# A helical minibinder against a MarR-type domain

The starting design is a 72-residue minibinder that lays its second and third helices against a mostly helical surface of the target, an HTH marR-type domain-containing protein from Sphaerotilaceae.

Target sequence: MNGLYSSPEYLIRRAHQVATAAFAEACADLDLTSSQYAALFALRQQAGIGQNALGRLIALDRSTTSLVVKSLKERELVTAWSDPSDRRKTFLELSDKGRLVLAQAEKRNARSSKNLMSVLNPQQAQELLKMLRLLGDSTRPEDAV

Starting design: PSPAERFKAEVEDVLRSDKSLSPRQRRDLQFILKIADLLIADIAANGGDGDDDDDAVLRALIRLFRSVLASQ

Modelled complex:
């Protein structure tokens, strides 16, 4: 087990589990997951994007994105709009309820993030965020084909 | 009472007194009350002072409330 437990992939996966659990606990009164929060946040920044574009924007795989969008539509937190120009394009937008839930969730996310990082001193927290940004930005140029 | 508490009381009064509300209108008013309660609790946790974000949430709640009542 030591080979697995010292691997970066495992350590990142474990840290992600802790972060998503902390968010879910902080947002329990909203029944909102961290993935649903990310989707609402992204739609406030970029109204009218498609489901696959949303998933890429918030770093979610296609199947998770589909479930998140379905749940948010069922809860009336987002609405879907079709392109009338005869394209099978679906745009997603926040509803008024979605905007209100997002505003409440932002306060909980800030508290959750502070608590999550509290096991680190301020310098460690800054360095962790810096290193995670470096890893996340190290994506290869996307191949055209 | 704070503006948010006065608004909450107004929504509660409509729920009690307006017998013509549809089931959808009642559900939407209950959603508004839930968010108003969370807003009031957040203001109280912040020492009783609402900030600009709290004011924006209250204005959005008032707009949604009026929209729900106008829907027939």
């Amino acid at each position: 087990m030591n080979g697995l437990y010292s691997s970066p992939e495992y350590l990142i996966r474990r840290a992600h589990q802790v972060a998503t659990a902390a968010f879910a606990e902080a947002c329990a009164d909203l029944d909102l997951t961290s993935s649903q929060y990310a989707a609402l946040f992204a739609l406030r920044q970029q109204a009218g994007i498609g489901q696959n574009a949303l998933g890429r924007l918030i770093a979610l795989d296609r199947s998770t994105t589909s479930l998140v969008v379905k749940s948010l539509k069922e809860r009336e937190l987002v609405t879907a709009w079709s392109d009338p120009s005869d394209r099978r394009k679906t745009f997603l937008e926040l509803s008024d309820k979605g905007r209100l839930v997002l505003a409440q969730a932002e306060k909980r996310n800030a508290r959750s993030s502070k608590n999550l990082m509290s096991v680190l001193n301020p310098q460690q927290a800054q360095e962790l965020l810096k290193m995670l940004r470096l890893l996340g930005d190290s994506t290869r140029p996307e191949d055209a084909v | 009472p704070s503006p948010a508490e006065r608004f909450k009381a107004e929504v509660e009064d409509v729920l009690r007194s307006d017998k013509s509300l549809s089931p959808r209108q009642r559900r939407d008013l209950q959603f508004i009350l839930k968010i108003a309660d969370l807003l009031i609790a957040d203001i109280a946790a912040n020492g009783g002072d609402g900030d600009d974000d709290d004011d924006a949430v209250l204005r959005a709640l008032i707009r949604l409330f009026r929209s729900v009542l106008a829907s027939q």

In the middle of the interface, binder Phe31, Ile35, Leu38 and Leu61 cover a patch that includes target Leu30, Leu100, Val101 and Gln104. Salt bridges flank it, reaching target Glu76 and Lys97 at one end and Lys107 and Arg108 at the other. All structures and binding effects here, however plausible, are computed predictions and have not been measured.

Each variant carries substitutions in the binder and is compared with the reference, the best design up to that point.

## Helix 2 and positions along helix 3

The first variant changes arginine 66 to lysine, at a helix 3 position with no consistent target contact. Predicted binding is about the same, and the reference stays. Lysine keeps the charge and likewise makes no lasting contact.

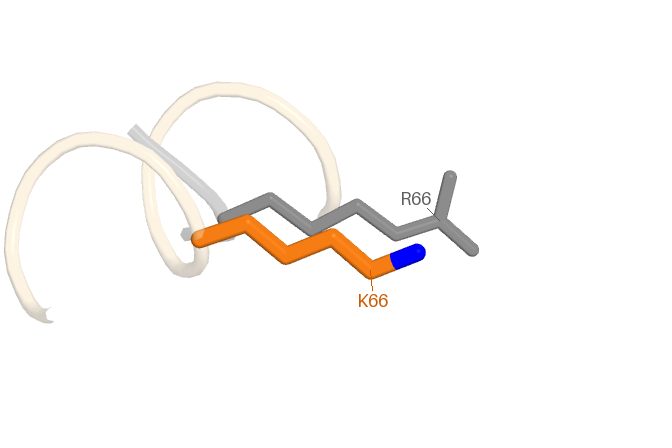
Arginine 66 to lysine, with no target residue near enough to draw; close-ups show old side chains in gray, new ones in orange and target residues in blue. Throughout, dashed lines are the polar contacts of just the one model drawn; only those that persist from model to model count as bonds in the text.

Next, phenylalanine 31 to histidine is paired with aspartate 42 to glutamate. Phe31 rests against target Lys97, Leu100 and Val101, while Asp42 touches target Lys107 and bridges to Arg108. The variant is far inferior by the score and cannot be placed reliably. A more polar ring may suit the greasy patch poorly, but the longer acid could also be responsible.

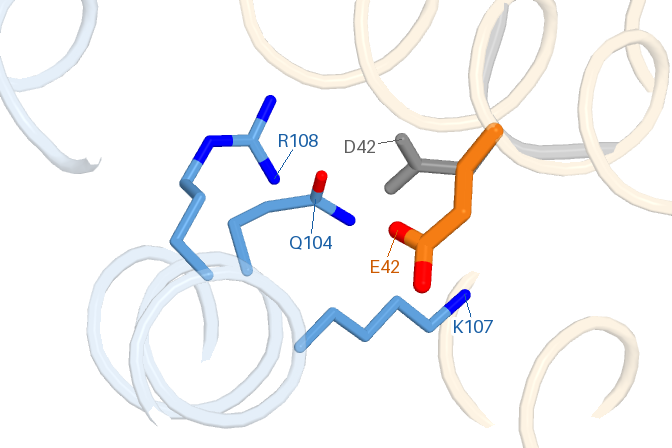
Aspartate 42 to glutamate, overlaid on the earlier design's pose, with target Gln104, Lys107 and Arg108.

Aspartate 28 to leucine replaces an acid that pairs with target Lys97 and lies near the like-charged Glu76. This variant is predicted to bind much worse, with no dependable pose. A hydrophobic side chain probably sits badly among these charges.

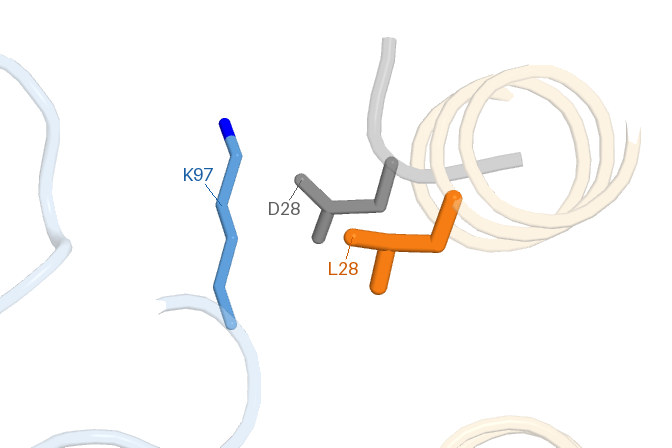
Aspartate 28 to leucine, beside target Lys97.

Arginine 27 to asparagine comes with leucine 61 to isoleucine. Arg27 bridges to target Glu76, close to the positive Lys97, and Leu61 contacts target Leu100. Predicted binding is weaker and the placement uncertain. Isoleucine's branching near the backbone might fit awkwardly, though neither substitution is tested alone.

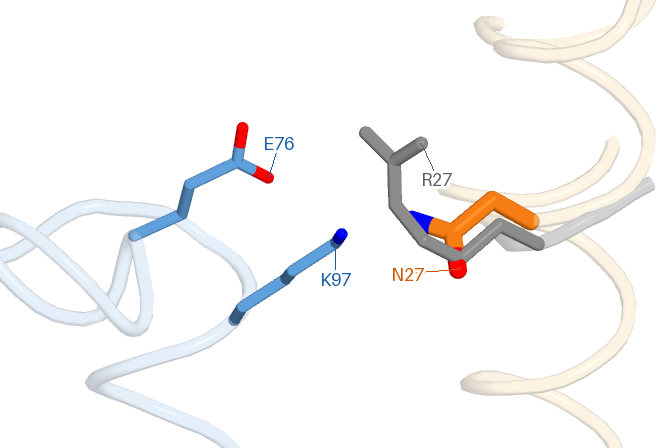
Arginine 27 to asparagine, with target Glu76 and Lys97.

Another variant combines arginine 24 to proline with leucine 38 to arginine. Arg24 also bridges to target Glu76, and Leu38 lies against target Asp29, Leu30 and Gln104. It is predicted to bind far worse, and no convincing complex emerges. Proline removes a salt bridge and may disturb the helix, while arginine brings charge to a packing position; either could matter.

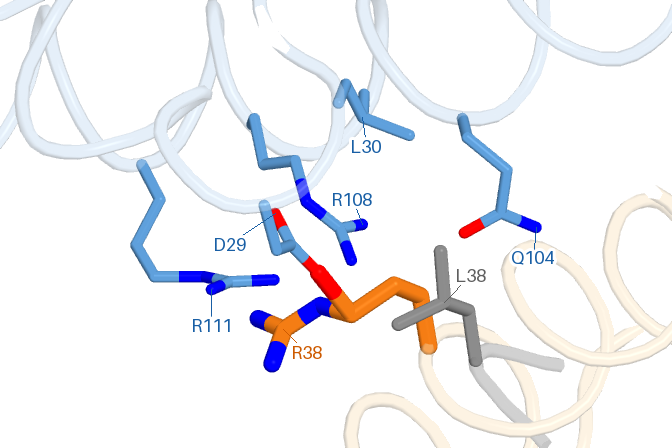
Leucine 38 to arginine, with target Asp29, Leu30, Gln104, Arg108 and Arg111.

## Around target Leu100 and Asp96

Isoleucine 35 to leucine and leucine 61 to alanine alter residues touching target Gln104 and Leu100, respectively. The pair is superior by the score and becomes the reference. Leu35 reaches both target residues, and Ala61 still meets Leu100. Binder Val57 gains contact with target Ala103 and Gln104, and binder Asp53 with Lys107, while Phe31 leaves target Leu100 and Leu38 leaves target Leu30. A smaller residue at 61 may let helix 3 settle closer, but the substitutions share the credit.

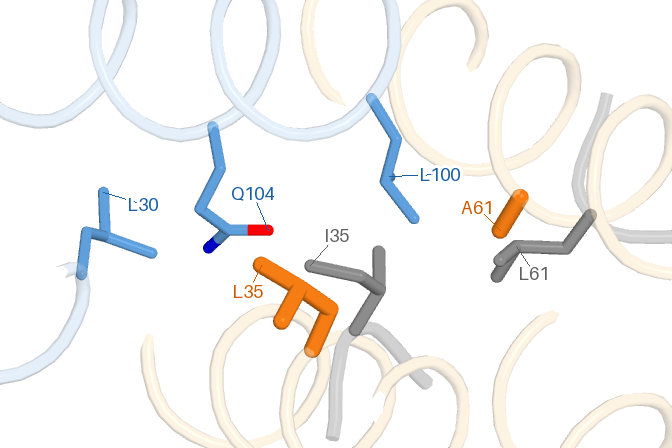
Isoleucine 35 to leucine and leucine 61 to alanine, with target Leu30, Leu100 and Gln104.

In this reference, Leu64 leans on target Asp96 and Lys97. With leucine 64 to glutamine, predicted binding is much weaker and the pose becomes unreliable. Although its neighbours are charged, the position seems to need a nonpolar surface, perhaps to cover the hydrocarbon stem of Lys97.

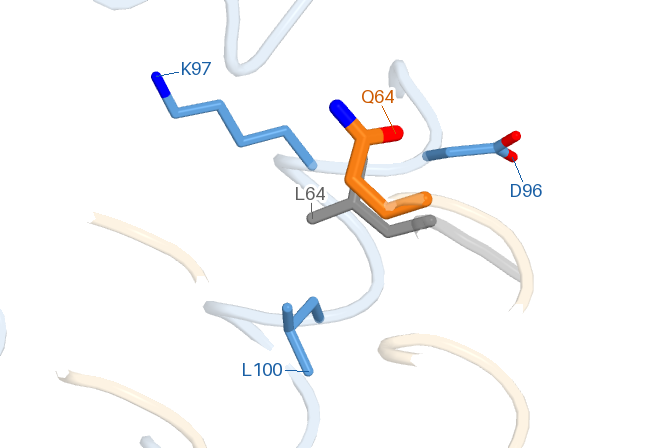
Leucine 64 to glutamine, with target Asp96, Lys97 and Leu100.

Phenylalanine 31 to serine is tried with leucine 38 to valine. Phe31 now contacts target Lys97 and Val101, and Leu38 touches target Asp29. The result is far inferior by the score, without a trustworthy docking position. Both side chains shrink, so lost packing is a likely cause.

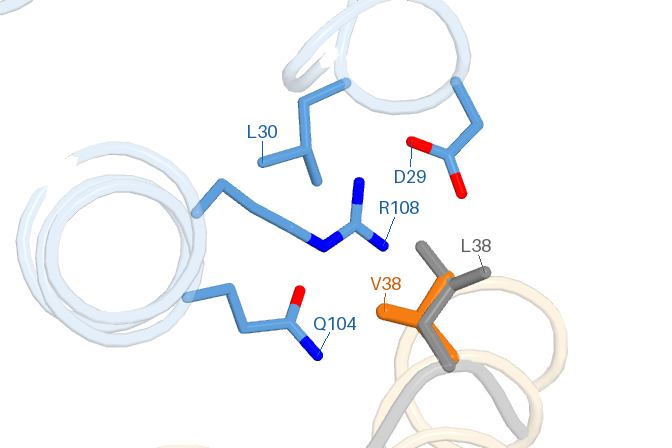
Leucine 38 to valine, with target Asp29, Leu30, Gln104 and Arg108.

Aspartate 54 to asparagine and arginine 63 to glutamine each remove a charge. Asp54 bridges to target Lys107; Arg63 lies against and bridges to target Asp96, near the positive Arg99. The variant is predicted to bind better, and both substitutions are carried forward. Asn54 hydrogen-bonds to Lys107, and Gln63 only grazes Asp96. Binder Ser67 gains a hydrogen bond to Asp96 and binder Asp28 presses against target Lys97, while binder Lys34 loses its hydrogen bond to the target Asp29 backbone. Relief of repulsion from Arg99 may help, though that effect is not isolated.

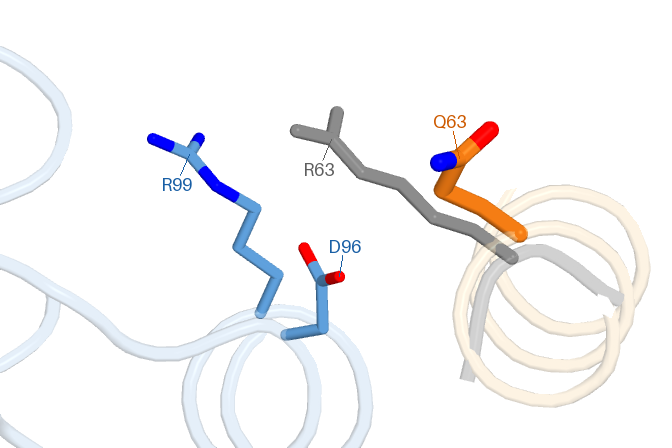
Arginine 63 to glutamine, with target Asp96 and Arg99.

Leucine 64 to tyrosine revisits the residue against target Asp96 and Lys97. Predicted binding is stronger, making this the reference. Tyrosine keeps both contacts, and its ring plausibly covers them more broadly. Target Lys97 is no longer close to binder Arg27 and loses its packing and salt bridge with binder Asp28, so that bridge appears dispensable here.

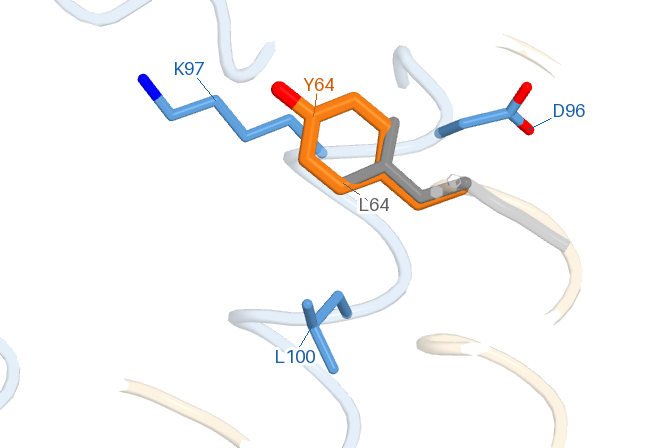
Leucine 64 to tyrosine, with target Asp96, Lys97 and Leu100.

## Along target Lys97 to Arg111

Phenylalanine 31 to leucine accompanies aspartate 42 to leucine. Phe31 still meets target Lys97 and Val101; Asp42 now hydrogen-bonds to target Gln104 and bridges to Lys107 and Arg108. The variant is predicted to bind far worse and finds no credible pose. Leucine cannot make those polar bonds, but losing the aromatic ring may matter too.

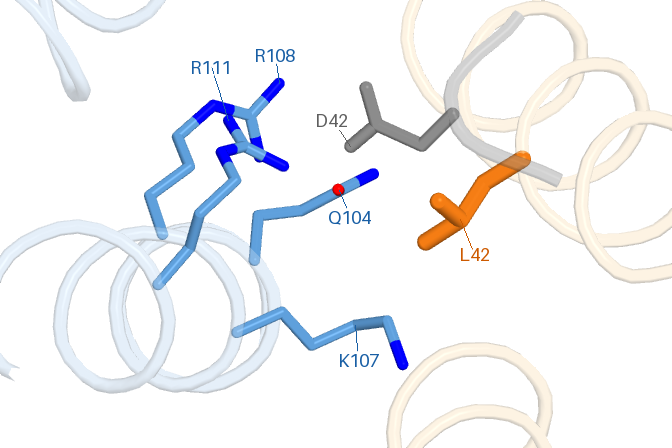
Aspartate 42 to leucine, with target Gln104, Lys107, Arg108 and Arg111.

Tyrosine 64 to glutamate exchanges the ring on target Asp96 and Lys97 for an acid. Predicted binding is much weaker, and the binder's position is unresolved. As with glutamine, nonpolar surface is lost, and Asp96 may also repel the new charge.

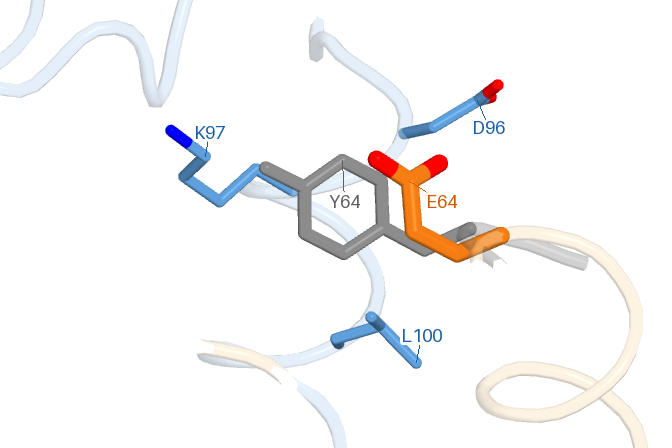
Tyrosine 64 to glutamate, with target Asp96, Lys97 and Leu100.

Alanine 56 to glycine, at a residue that just brushes target Ala103, is combined with tyrosine 64 to leucine, against target Asp96 and Lys97. This is inferior by the score. Both positions keep their contacts, and target Lys97 regains its earlier relationships with binder Arg27 and Asp28. However, Leu35 loses target Gln104, and Asp42 loses its bridge to target Lys107. The result fits the preference for tyrosine, though glycine may also loosen the helix.

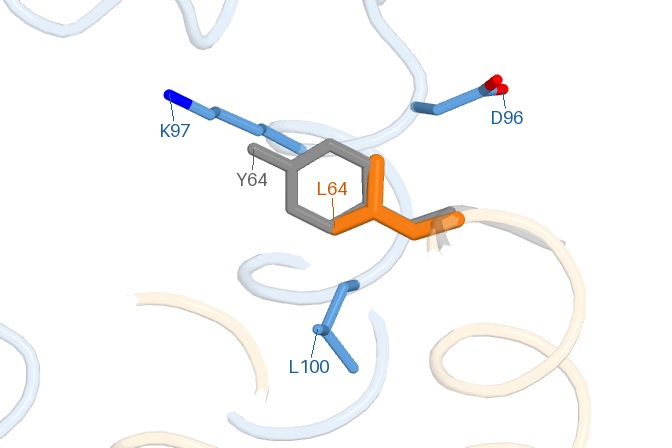
Tyrosine 64 to leucine, with target Asp96, Lys97 and Leu100.

Leucine 35 to methionine comes with serine 67 to leucine. Leu35 contacts target Leu100 and Gln104, and Ser67 hydrogen-bonds to target Asp96. Predicted binding is essentially unchanged, so the reference stays. Met35 additionally reaches target Leu30 and Val101, while Leu67 simply rests on Asp96. Added packing may offset the lost hydrogen bond, or neither may matter much.

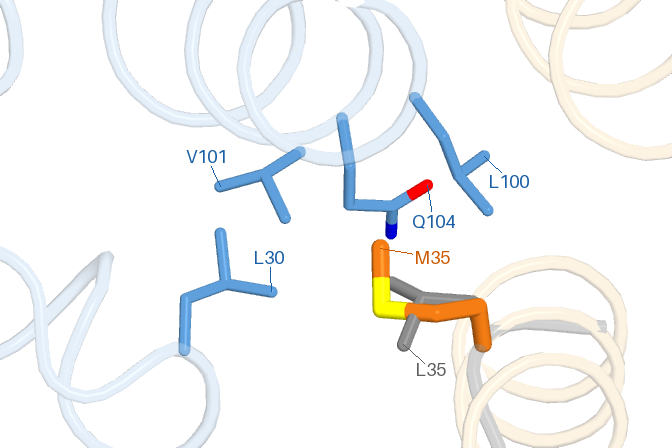
Leucine 35 to methionine, with target Leu30, Leu100, Val101 and Gln104.

Alanine 56 to isoleucine enlarges the residue skimming target Ala103. The variant is level by the score and is not kept. Isoleucine makes equally faint contact, suggesting a peripheral position. Binder Asn46 gains packing and a hydrogen bond with target Arg111, while Asp42 loses its bonds to target Gln104 and Lys107.

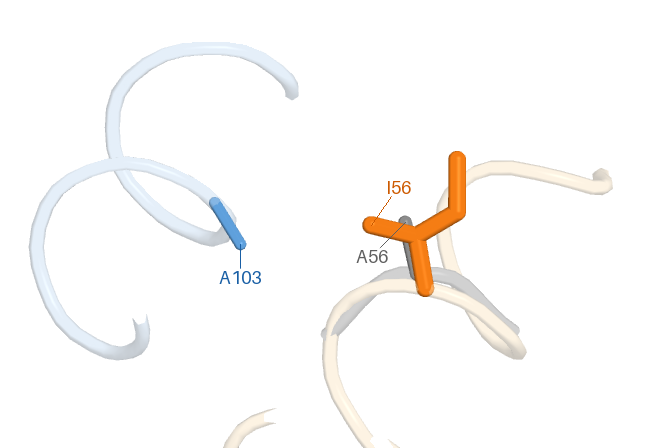
Alanine 56 to isoleucine, beside target Ala103.

Leucine 38 to lysine and alanine 60 to valine alter residues touching target Asp29 and Leu100, respectively. Together they are predicted to bind worse. Yet Lys38 adds a salt bridge to Asp29 and contact with target Leu30, Val60 extends to target Arg99 and Ala103, and binder Tyr64 reaches Leu100. These contacts do not explain the loss; partly burying a charge or crowding helix 3 might.

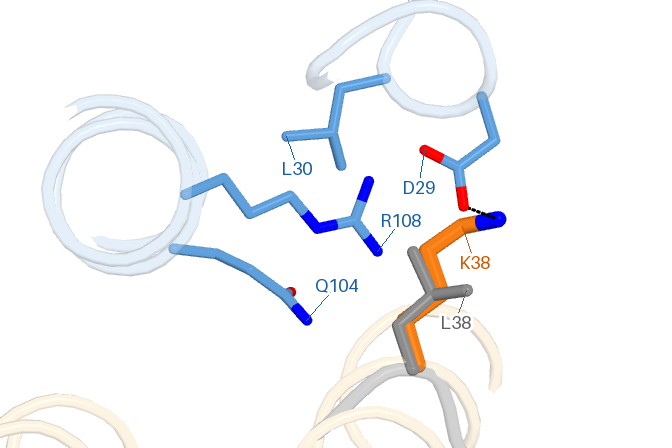
Leucine 38 to lysine, with target Asp29, Leu30, Gln104 and Arg108.

Arginine 27 to alanine and leucine 35 to alanine trim the side chain bridging to target Glu76 and the one against target Leu100 and Gln104. The variant is predicted to bind about as well, and the reference stays. Ala27 makes no lasting contact, Ala35 retains only Leu100, and Asp42 loses its bonds to target Gln104 and Arg108. Binder Phe31 returns to Leu100, perhaps compensating. The Arg27 salt bridge therefore seems inessential.

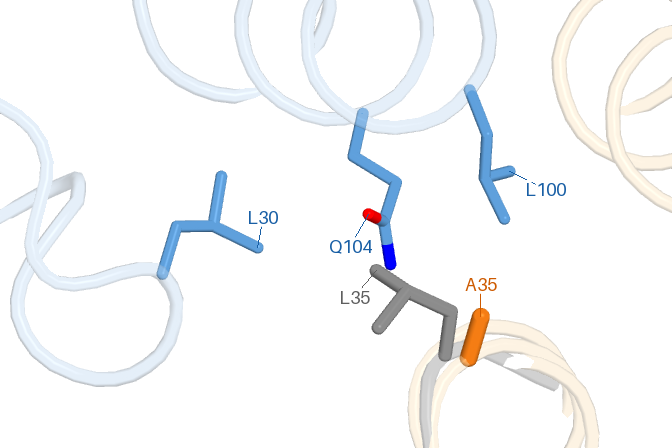
Leucine 35 to alanine, with target Leu30, Leu100 and Gln104.

## The whole interface

The best design overall carries isoleucine 35 to leucine, aspartate 54 to asparagine, leucine 61 to alanine, arginine 63 to glutamine and leucine 64 to tyrosine. It is predicted to bind far better than the start, with a confidently modelled interface.

Final design: PSPAERFKAEVEDVLRSDKSLSPRQRRDLQFILKLADLLIADIAANGGDGDDDNDAVLRAAIQYFRSVLASQ

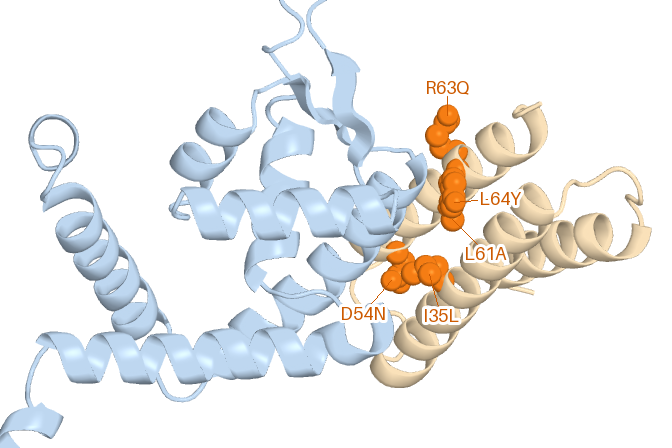
The final complex, with the target in pale blue, the binder in pale orange and side chains that differ from the start as orange spheres.

The predictions favor a large, mostly nonpolar side chain at binder position 64 against target Asp96 and Lys97, with tyrosine ahead of leucine. They also favor keeping Asp28 near target Lys97 and, on evidence from paired substitutions only, Phe31 against target Lys97 and Val101, Leu38 beside target Asp29, and Asp42 facing target Lys107 and Arg108. Small residues at 60 and 61 appear to suit target Leu100, and neutral amides at 54 and 63 suit the charged rim. Position 35 accepts nonpolar residues of varied size, and 27, 56, 66 and 67 allow some latitude.

The predictions argue against glutamine or glutamate at 64 and leucine at 28 and, less certainly, against proline at 24, a positive charge at 38 and replacing the ring at 31.